# Design review: a nanobody against a deazaflavin-dependent oxidoreductase

The target is a nitroreductase-family, deazaflavin-dependent oxidoreductase from Terrabacteria group bacterium ANGP1. Its site brings together the N-terminal helix, a helix near the C-terminus, and the loops and strands between them. All structures and binding effects described here were computed, and none was measured.

Target sequence: MADWNASVIDDFHAKRGKGIGPWGDNLLLLTTRGAKSGQLRTTPLVYHRDGERYVIAASKGGAPTHPGWYHNLVKYRAAEIEVGTEKFKVRATPIPKGVERDRLYEAHGNVFAGFRDYPKKTKRIIPVVILERIR

Starting nanobody: QVQLVESGGGLVQPGGSLRLSCAASGFTFSSYIMNWYRQVPGQGLEWVTSIDTDGSTKYADSVKGRFTVSRDNPKSTVSLQMNSLKPEDTGVYYCMALQWYDIENPHWGQGTQVTVSS

Predicted starting complex, target first:
Amino acid sequence: MADWNASVIDDFHAKRGKGIGPWGDNLLLLTTRGAKSGQLRTTPLVYHRDGERYVIAASKGGAPTHPGWYHNLVKYRAAEIEVGTEKFKVRATPIPKGVERDRLYEAHGNVFAGFRDYPKKTKRIIPVVILERIR
Amino acid sequence: QVQLVESGGGLVQPGGSLRLSCAASGFTFSSYIMNWYRQVPGQGLEWVTSIDTDGSTKYADSVKGRFTVSRDNPKSTVSLQMNSLKPEDTGVYYCMALQWYDIENPHWGQGTQVTVSS
């Protein structure tokens, strides 16, 4: 297969961020600076809205370790996202545990049922990250 | 070892029906989002339908009302019932599994040919 990540990103742009395969309208493109490399990497991720905030989850399929993009956001606390046709900078607030994490993660499971199964696969608490637009 | 094996493809006349099946092994099937994609000659890979872990489904506009996806978790199979087939549905149909909405690591089957022709 060709680069699947690149293929999803191309489809996202062609469809103006809407109706993207299994993810529908709930896909954003997250661009982070690599925690070790310093290089920019763009990852398509599922999100939901919490008011004006964008919420993503570091579930990595229930894997025992956090995804690379989560570590990048812990280090740099800032990123760029593309949602629909808009591209803008965000402040990232990781929420690794607690009541607010639980509430936001449950909300993710209401949008995509598969999220409810991921905690059953791992001992780690799956963090969520709040992304808030910076002017 | 993750394996996805599609079956049920073949030659059918316009207006006919086919049922595709995808047998999965090597992973916890019930925790995966299962998908059907197709490769139409001369075109890129096109998403057809998805079925989530709770059985909820989504369909491409081009197949809504004609195609039905289903899953049988005890048997580790996903099926695609294709009715009212059109020549435009001709292509190689691939089963694809996403463990998570982890876009970087899909698992693909080898594909099964569907030909809709007089």

Numbering is sequential along each chain, with no antibody scheme. At the start, the binder's CDR3 spanned the site: W100 and Y101 lay against target F115, while I103 lay against target W4, V8, W23 and P44. Binder framework residues and CDR2 lined the edges. Each mutant was built on, and compared with, the best design so far.

## CDR2 and the target's P22 loop

Given D54→M, the binder was predicted to bind worse. The CDR2 aspartate had rested on target A113, whereas methionine found no steady partner. The pose shifted, and although CDR3 picked up contacts, binder W47, S50 and K58 lost theirs with target P22.

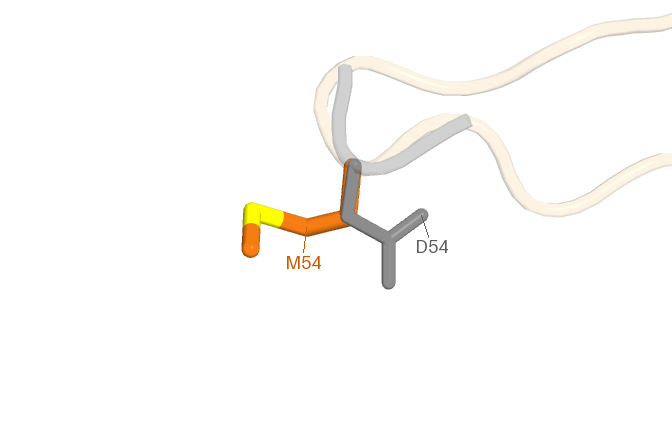
D54→M, with the old binder laid onto the new pose, the old side chain gray and the new orange; target residues, blue in these close-ups, are too distant to appear. Throughout, dashed lines are the polar contacts of just the one model drawn; the text goes by what most predictions agree on, which may be fewer bonds.

The S50→I mutant was computed to bind worse. Both side chains touched target P22, but binder K58 lost its hydrogen bond to that proline's backbone, and binder Y101 left target W23. Isoleucine may have been too bulky for this spot in CDR2.

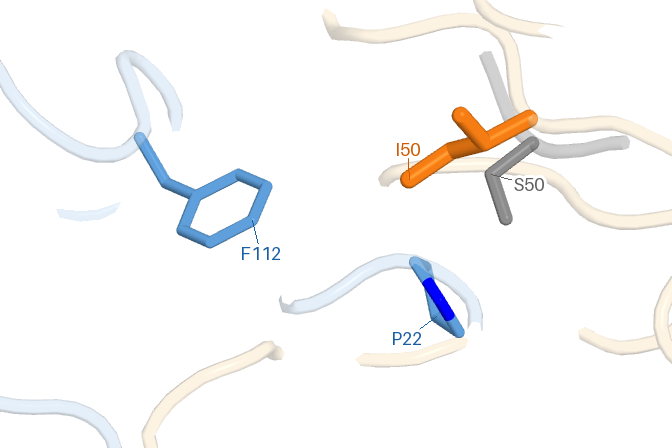
S50→I beside target P22 and F112.

## CDR3 across the middle of the site

After L98→H, the binder was predicted to hold on more loosely. Histidine still met target W23, but binder Y101 lost W23 and F112, and binder W100 lost G61. A flat, polar ring seemed to support the neighboring CDR3 residues less well than leucine had.

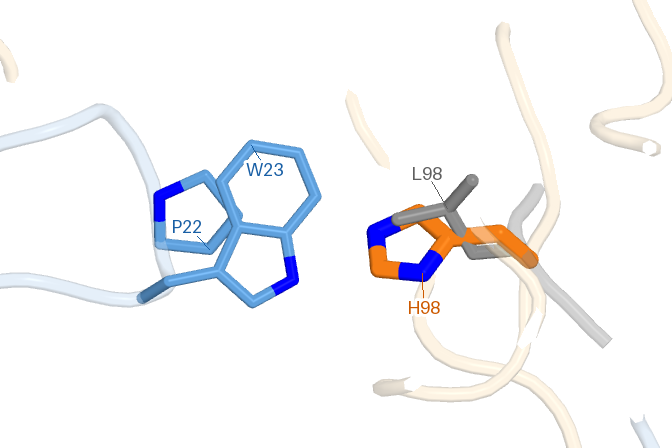
L98→H with target P22 and W23.

With Y101→D, the binder was expected to bind far better, and this became the best design so far. Tyrosine had lain among target W23, V46, F112 and F115. Aspartate kept F115 but turned toward the target's S59–G61 loop, hydrogen-bonding to its backbone and to the S59 side chain. Backbone NH groups and hydroxyls are good partners for a carboxylate, which plausibly explained the gain. Binder D52 also gained a hydrogen bond to the target A113 backbone.

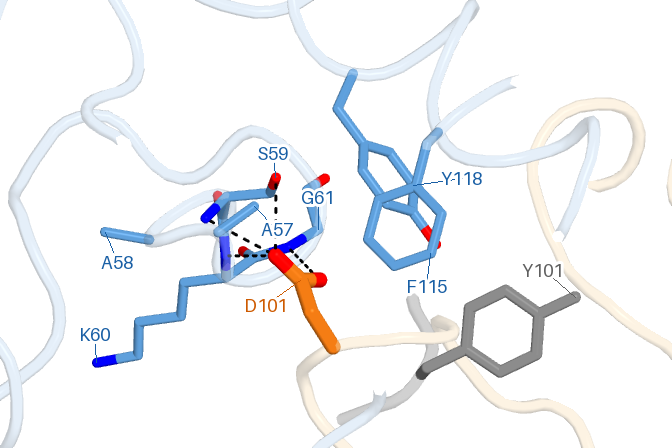
Y101→D with target S59, K60, G61, F115 and Y118.

## The side of CDR3 facing the N-terminal helix

The I103→V mutant was predicted to bind about equally. Valine kept the backbone hydrogen bond to target W4 and the contacts with V8, W23 and P44, giving up only target L45. This greasy patch appeared to tolerate a slightly shorter side chain.

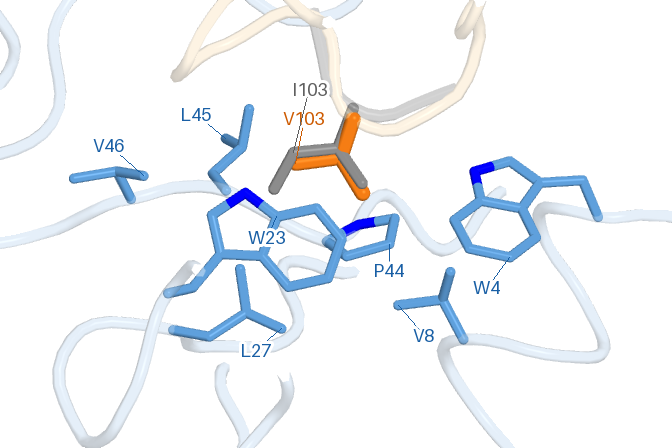
I103→V among target W4, V8, W23, P44 and L45.

After E104→Q, the modelled hold was about as tight as that of the best design so far. Glutamine touched and hydrogen-bonded to target N5 just as glutamate had, suggesting that the negative charge was dispensable.

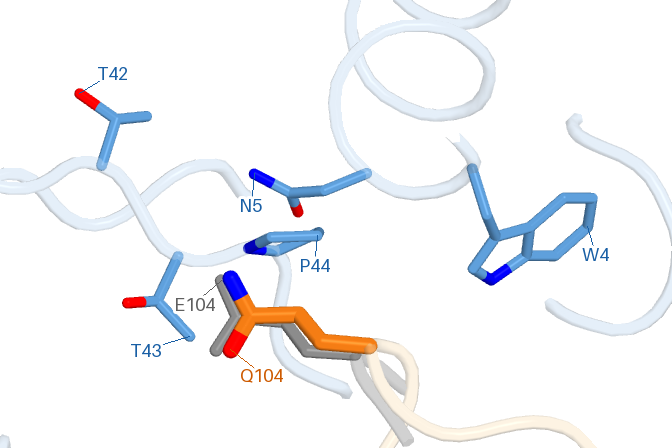
E104→Q near target W4, N5 and P44.

Given E104→H, the binder was expected to bind worse. Histidine kept the bond to target N5 and added contact with T43 and P44. However, binder Q99 lost its hydrogen bond to target Y118, and binder D102 left target K60. Fitting the ring in may have disturbed the rest of CDR3.

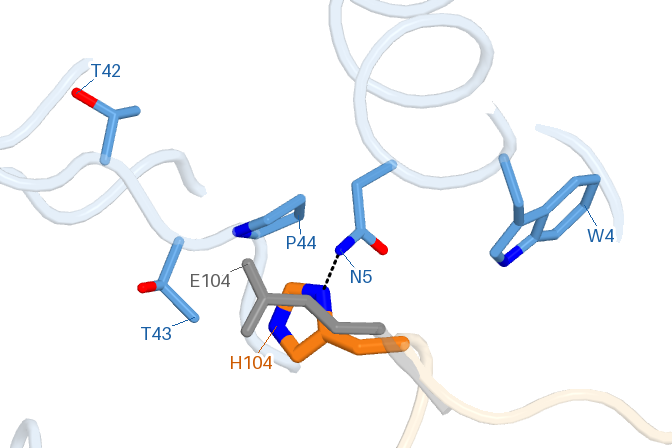
E104→H with target N5, T43 and P44.

## Polar contacts with the target's backbone

The D101→Q mutant was computed to bind about equally. The longer side chain traded the S59–G61 loop for hydrogen bonds to the backbone of target V46 and A57, while touching L45, V46 and F115. A neutral group could apparently replace the carboxylate if it found backbone partners of its own.

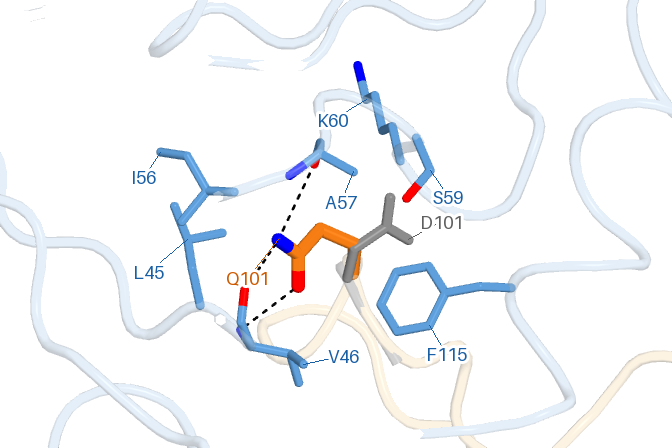
D101→Q with target L45, V46, A57, S59 and F115.

After D52→E, the predicted grip was about unchanged. Glutamate lost the aspartate's hydrogen bond to the target A113 backbone and made no lasting contact, and binder D54 also left A113. These CDR2 contacts seemed to contribute little at this stage.

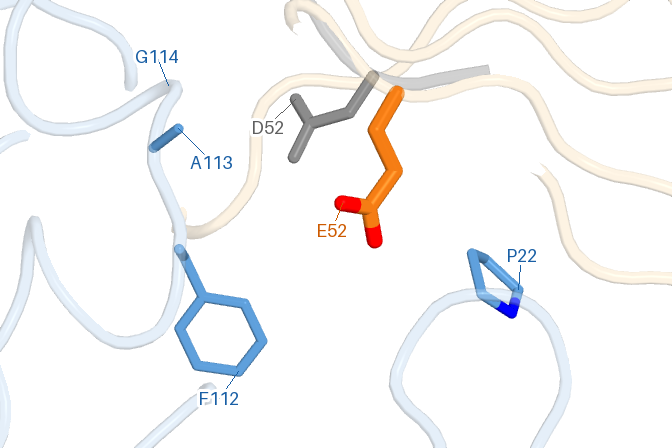
D52→E near target F112, A113 and G114.

With D101→T, the binder was predicted to bind worse. Threonine still touched target S59 and F115 and hydrogen-bonded to G61, but lacked the bonds to S59 and K60. Binder D52, Q99 and D102 lost contacts too. A short, branched side chain probably could not engage as much backbone as aspartate or glutamine.

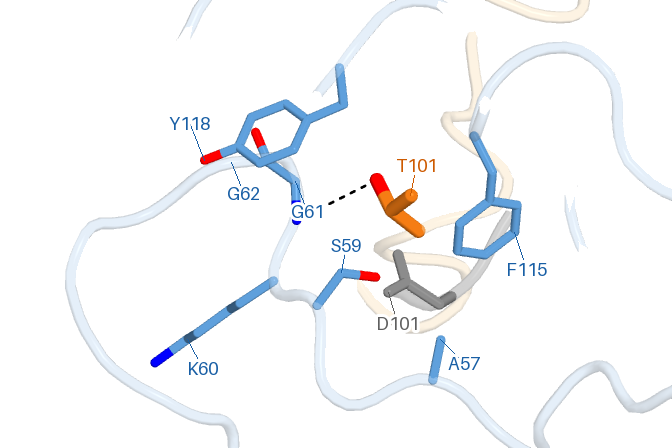
D101→T with target S59, K60, G61 and F115.

## CDR3 between target W4 and Y118

The I103→L mutant was computed to bind better, and it became the best design so far. Leucine kept target V8, W23 and P44 and packed against W4 and N5, though the backbone bond to W4 and the L45 contact disappeared. Binder W100 gained contact with target Y118 and a backbone bond to G61, while binder D101 lost part of its contact with S59. The gain may have come from the whole loop settling differently.

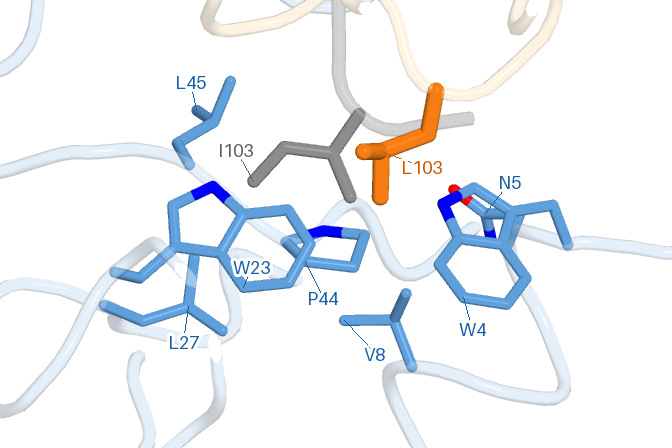
I103→L among target W4, N5, V8, W23 and P44.

After Q99→N, the binder was expected to hold on more loosely. The shorter amide still touched target G61 and Y118, but hydrogen-bonded to K121 instead of Y118. New contacts from binder S31 and Y94 did not compensate, suggesting that the bond to Y118 was the more useful one.

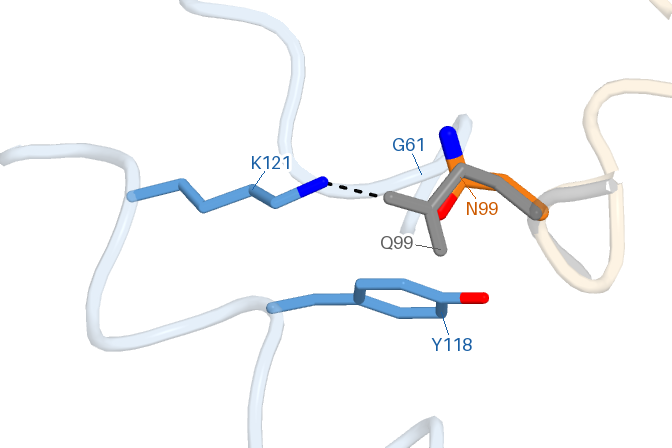
Q99→N with target G61, Y118 and K121.

Given P106→T, the binder was predicted to bind better, and this substitution was carried forward. Both residues lay against target W4. Elsewhere, binder L98 gained target P22 and binder Q99 left G61. Removing proline may have let the base of CDR3 relax, but the contacts alone did not explain the gain.

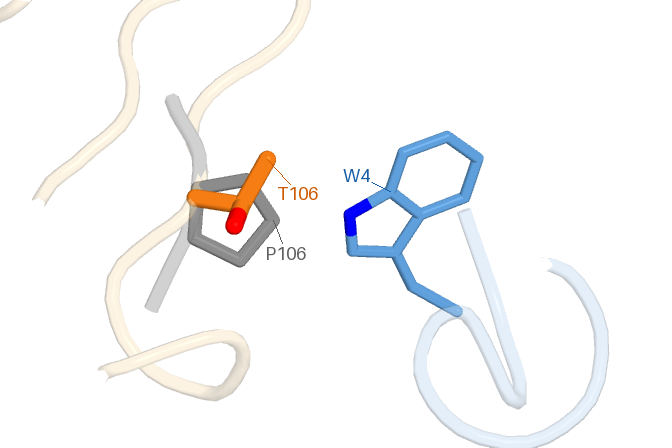
P106→T against target W4.

## Around target P22 and the two helices

The S50→T mutant was expected to bind about equally. Serine by now only grazed target P22, and threonine made fuller contact without a predicted benefit. The position seemed to have room for an extra methyl group, though isoleucine had fared worse in the starting design.

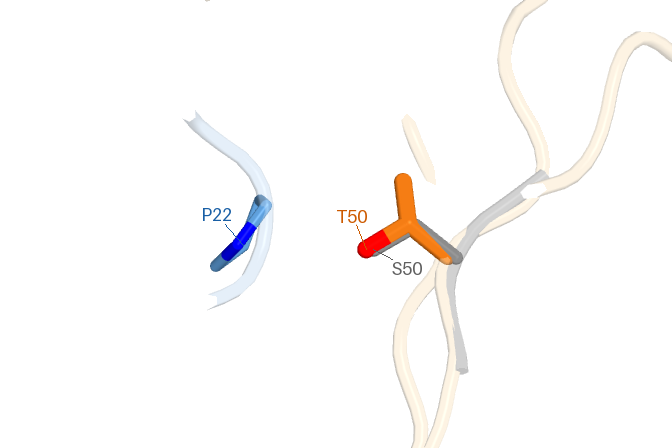
S50→T beside target P22.

After L103→I, the modelled hold was about as tight as before, and leucine stayed. Isoleucine kept target W4, N5, V8 and W23 but lost P44, while binder E104 formed a salt bridge with target R41. Leucine's earlier advantage did not reappear with T106 present, so it may depend on the rest of the loop.

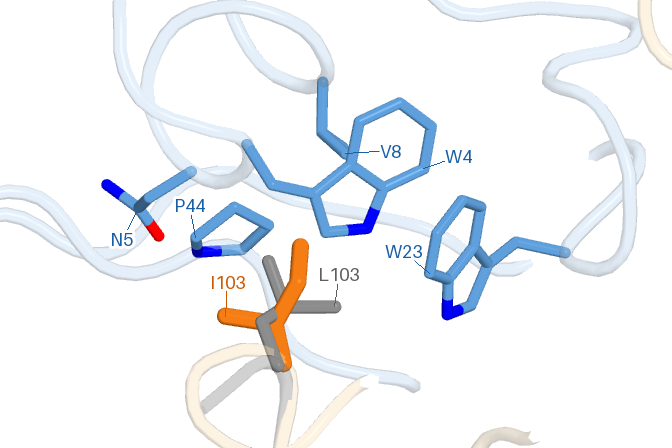
L103→I among target W4, N5, V8, W23 and P44.

With T53→V, the binder was predicted to bind no differently. Replacing the hydroxyl with a methyl group exchanged a hydrogen bond to target D117 for contact with A113. This edge of CDR2 seemed to accept either chemistry.

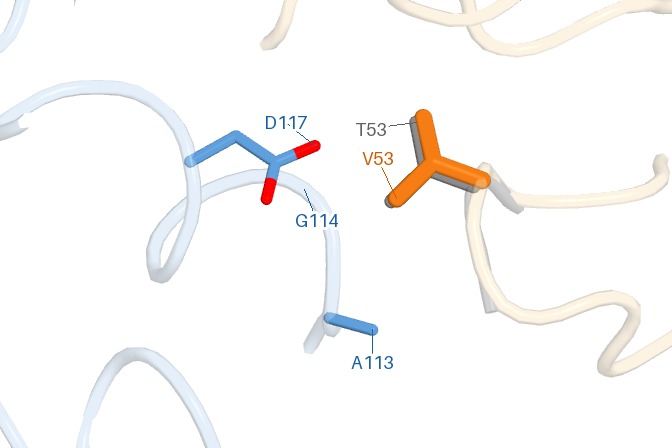
T53→V with target A113, G114 and D117.

## The aromatic surface around target F115 and Y118

The Q99→Y mutant was computed to bind worse. Tyrosine touched target G61 and Y118 but, like asparagine, hydrogen-bonded to K121 in place of Y118. Binder D101 also lost its bond to target S59. With both a shorter and a larger residue predicted to be weaker, glutamine appeared to have the reach that suited Y118.

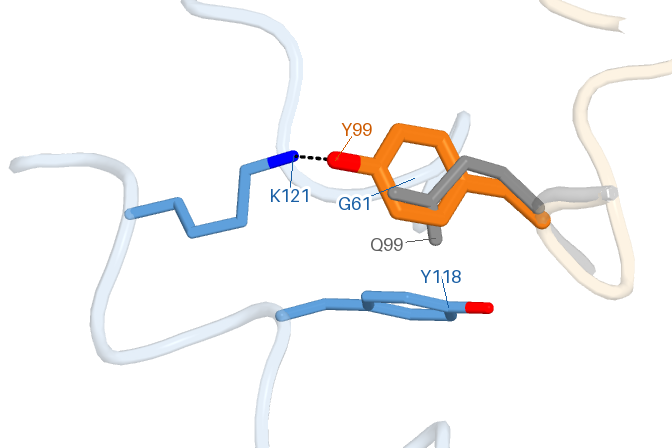
Q99→Y with target G61, Y118 and K121.

After W100→I, the binder was predicted to hold on more loosely. Tryptophan had spread across target P22, W23, F112, G114, F115 and Y118. Isoleucine kept much of this and reached V46, but lost the packing on G114 and Y118 and the backbone bond to G61. Binder D52 and T53 lost their target contacts as well. The broad indole probably filled this surface in a way that a smaller side chain could not.

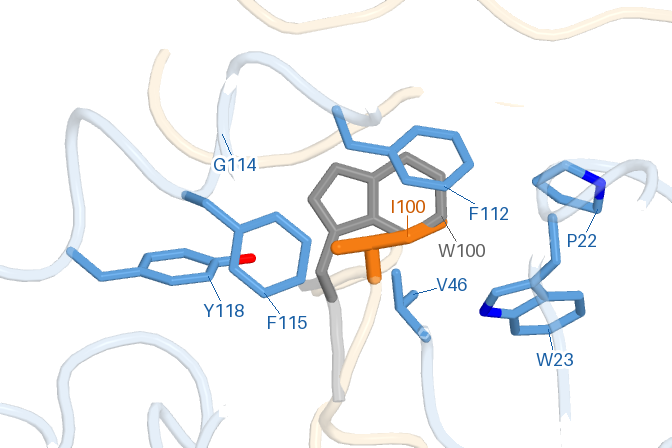
W100→I among target P22, W23, V46, F112, G114, F115 and Y118.

## What the predictions favor

The best design overall carried Y101→D/I103→L/P106→T. It was predicted to bind far better than the starting nanobody, with a confidently modelled interface.

Final nanobody: QVQLVESGGGLVQPGGSLRLSCAASGFTFSSYIMNWYRQVPGQGLEWVTSIDTDGSTKYADSVKGRFTVSRDNPKSTVSLQMNSLKPEDTGVYYCMALQWDDLENTHWGQGTQVTVSS

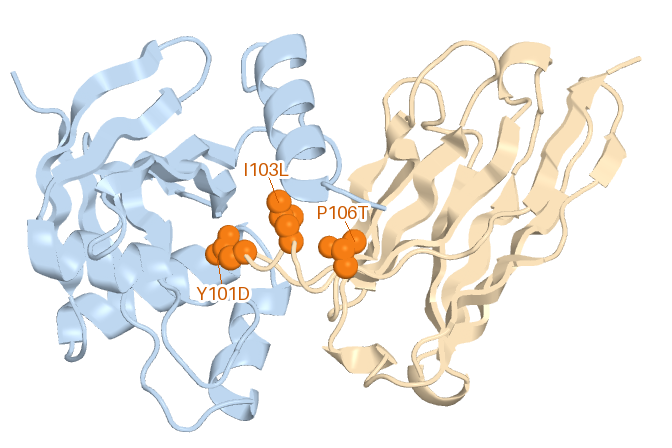
The whole final complex, with the target pale blue, the binder pale orange and the side chains that differ from the start as orange spheres.

The predictions favor an interface carried by CDR3, with a large aromatic residue next to a polar one. Binder position 100 wants tryptophan against target W23, F112, F115 and Y118. Position 101, where the largest gain arose, wants aspartate or glutamine to engage the target's backbone. In the final model, D101 hydrogen-bonded to the target V46 backbone and to S59.

On either side, the models favor binder L98 against target P22 and W23, and binder Q99 bonded to target Y118. Position 103 suits an aliphatic residue facing target W4, V8 and W23, with leucine at least as good as isoleucine. Threonine is preferred to proline at 106, and either glutamate or glutamine serves at 104. Binder framework residues Y37 and W108 also covered target W4, but were never varied. CDR2 tolerated conservative substitutions at 50, 52 and 53.

The binder residues that the predictions advise against are isoleucine at 50 or 100, methionine at 54, histidine at 98 or 104, asparagine or tyrosine at 99, and tyrosine or threonine at 101. Several of these kept or added local contacts while their neighbors lost others, so a substitution is best judged by its effect on the whole interface.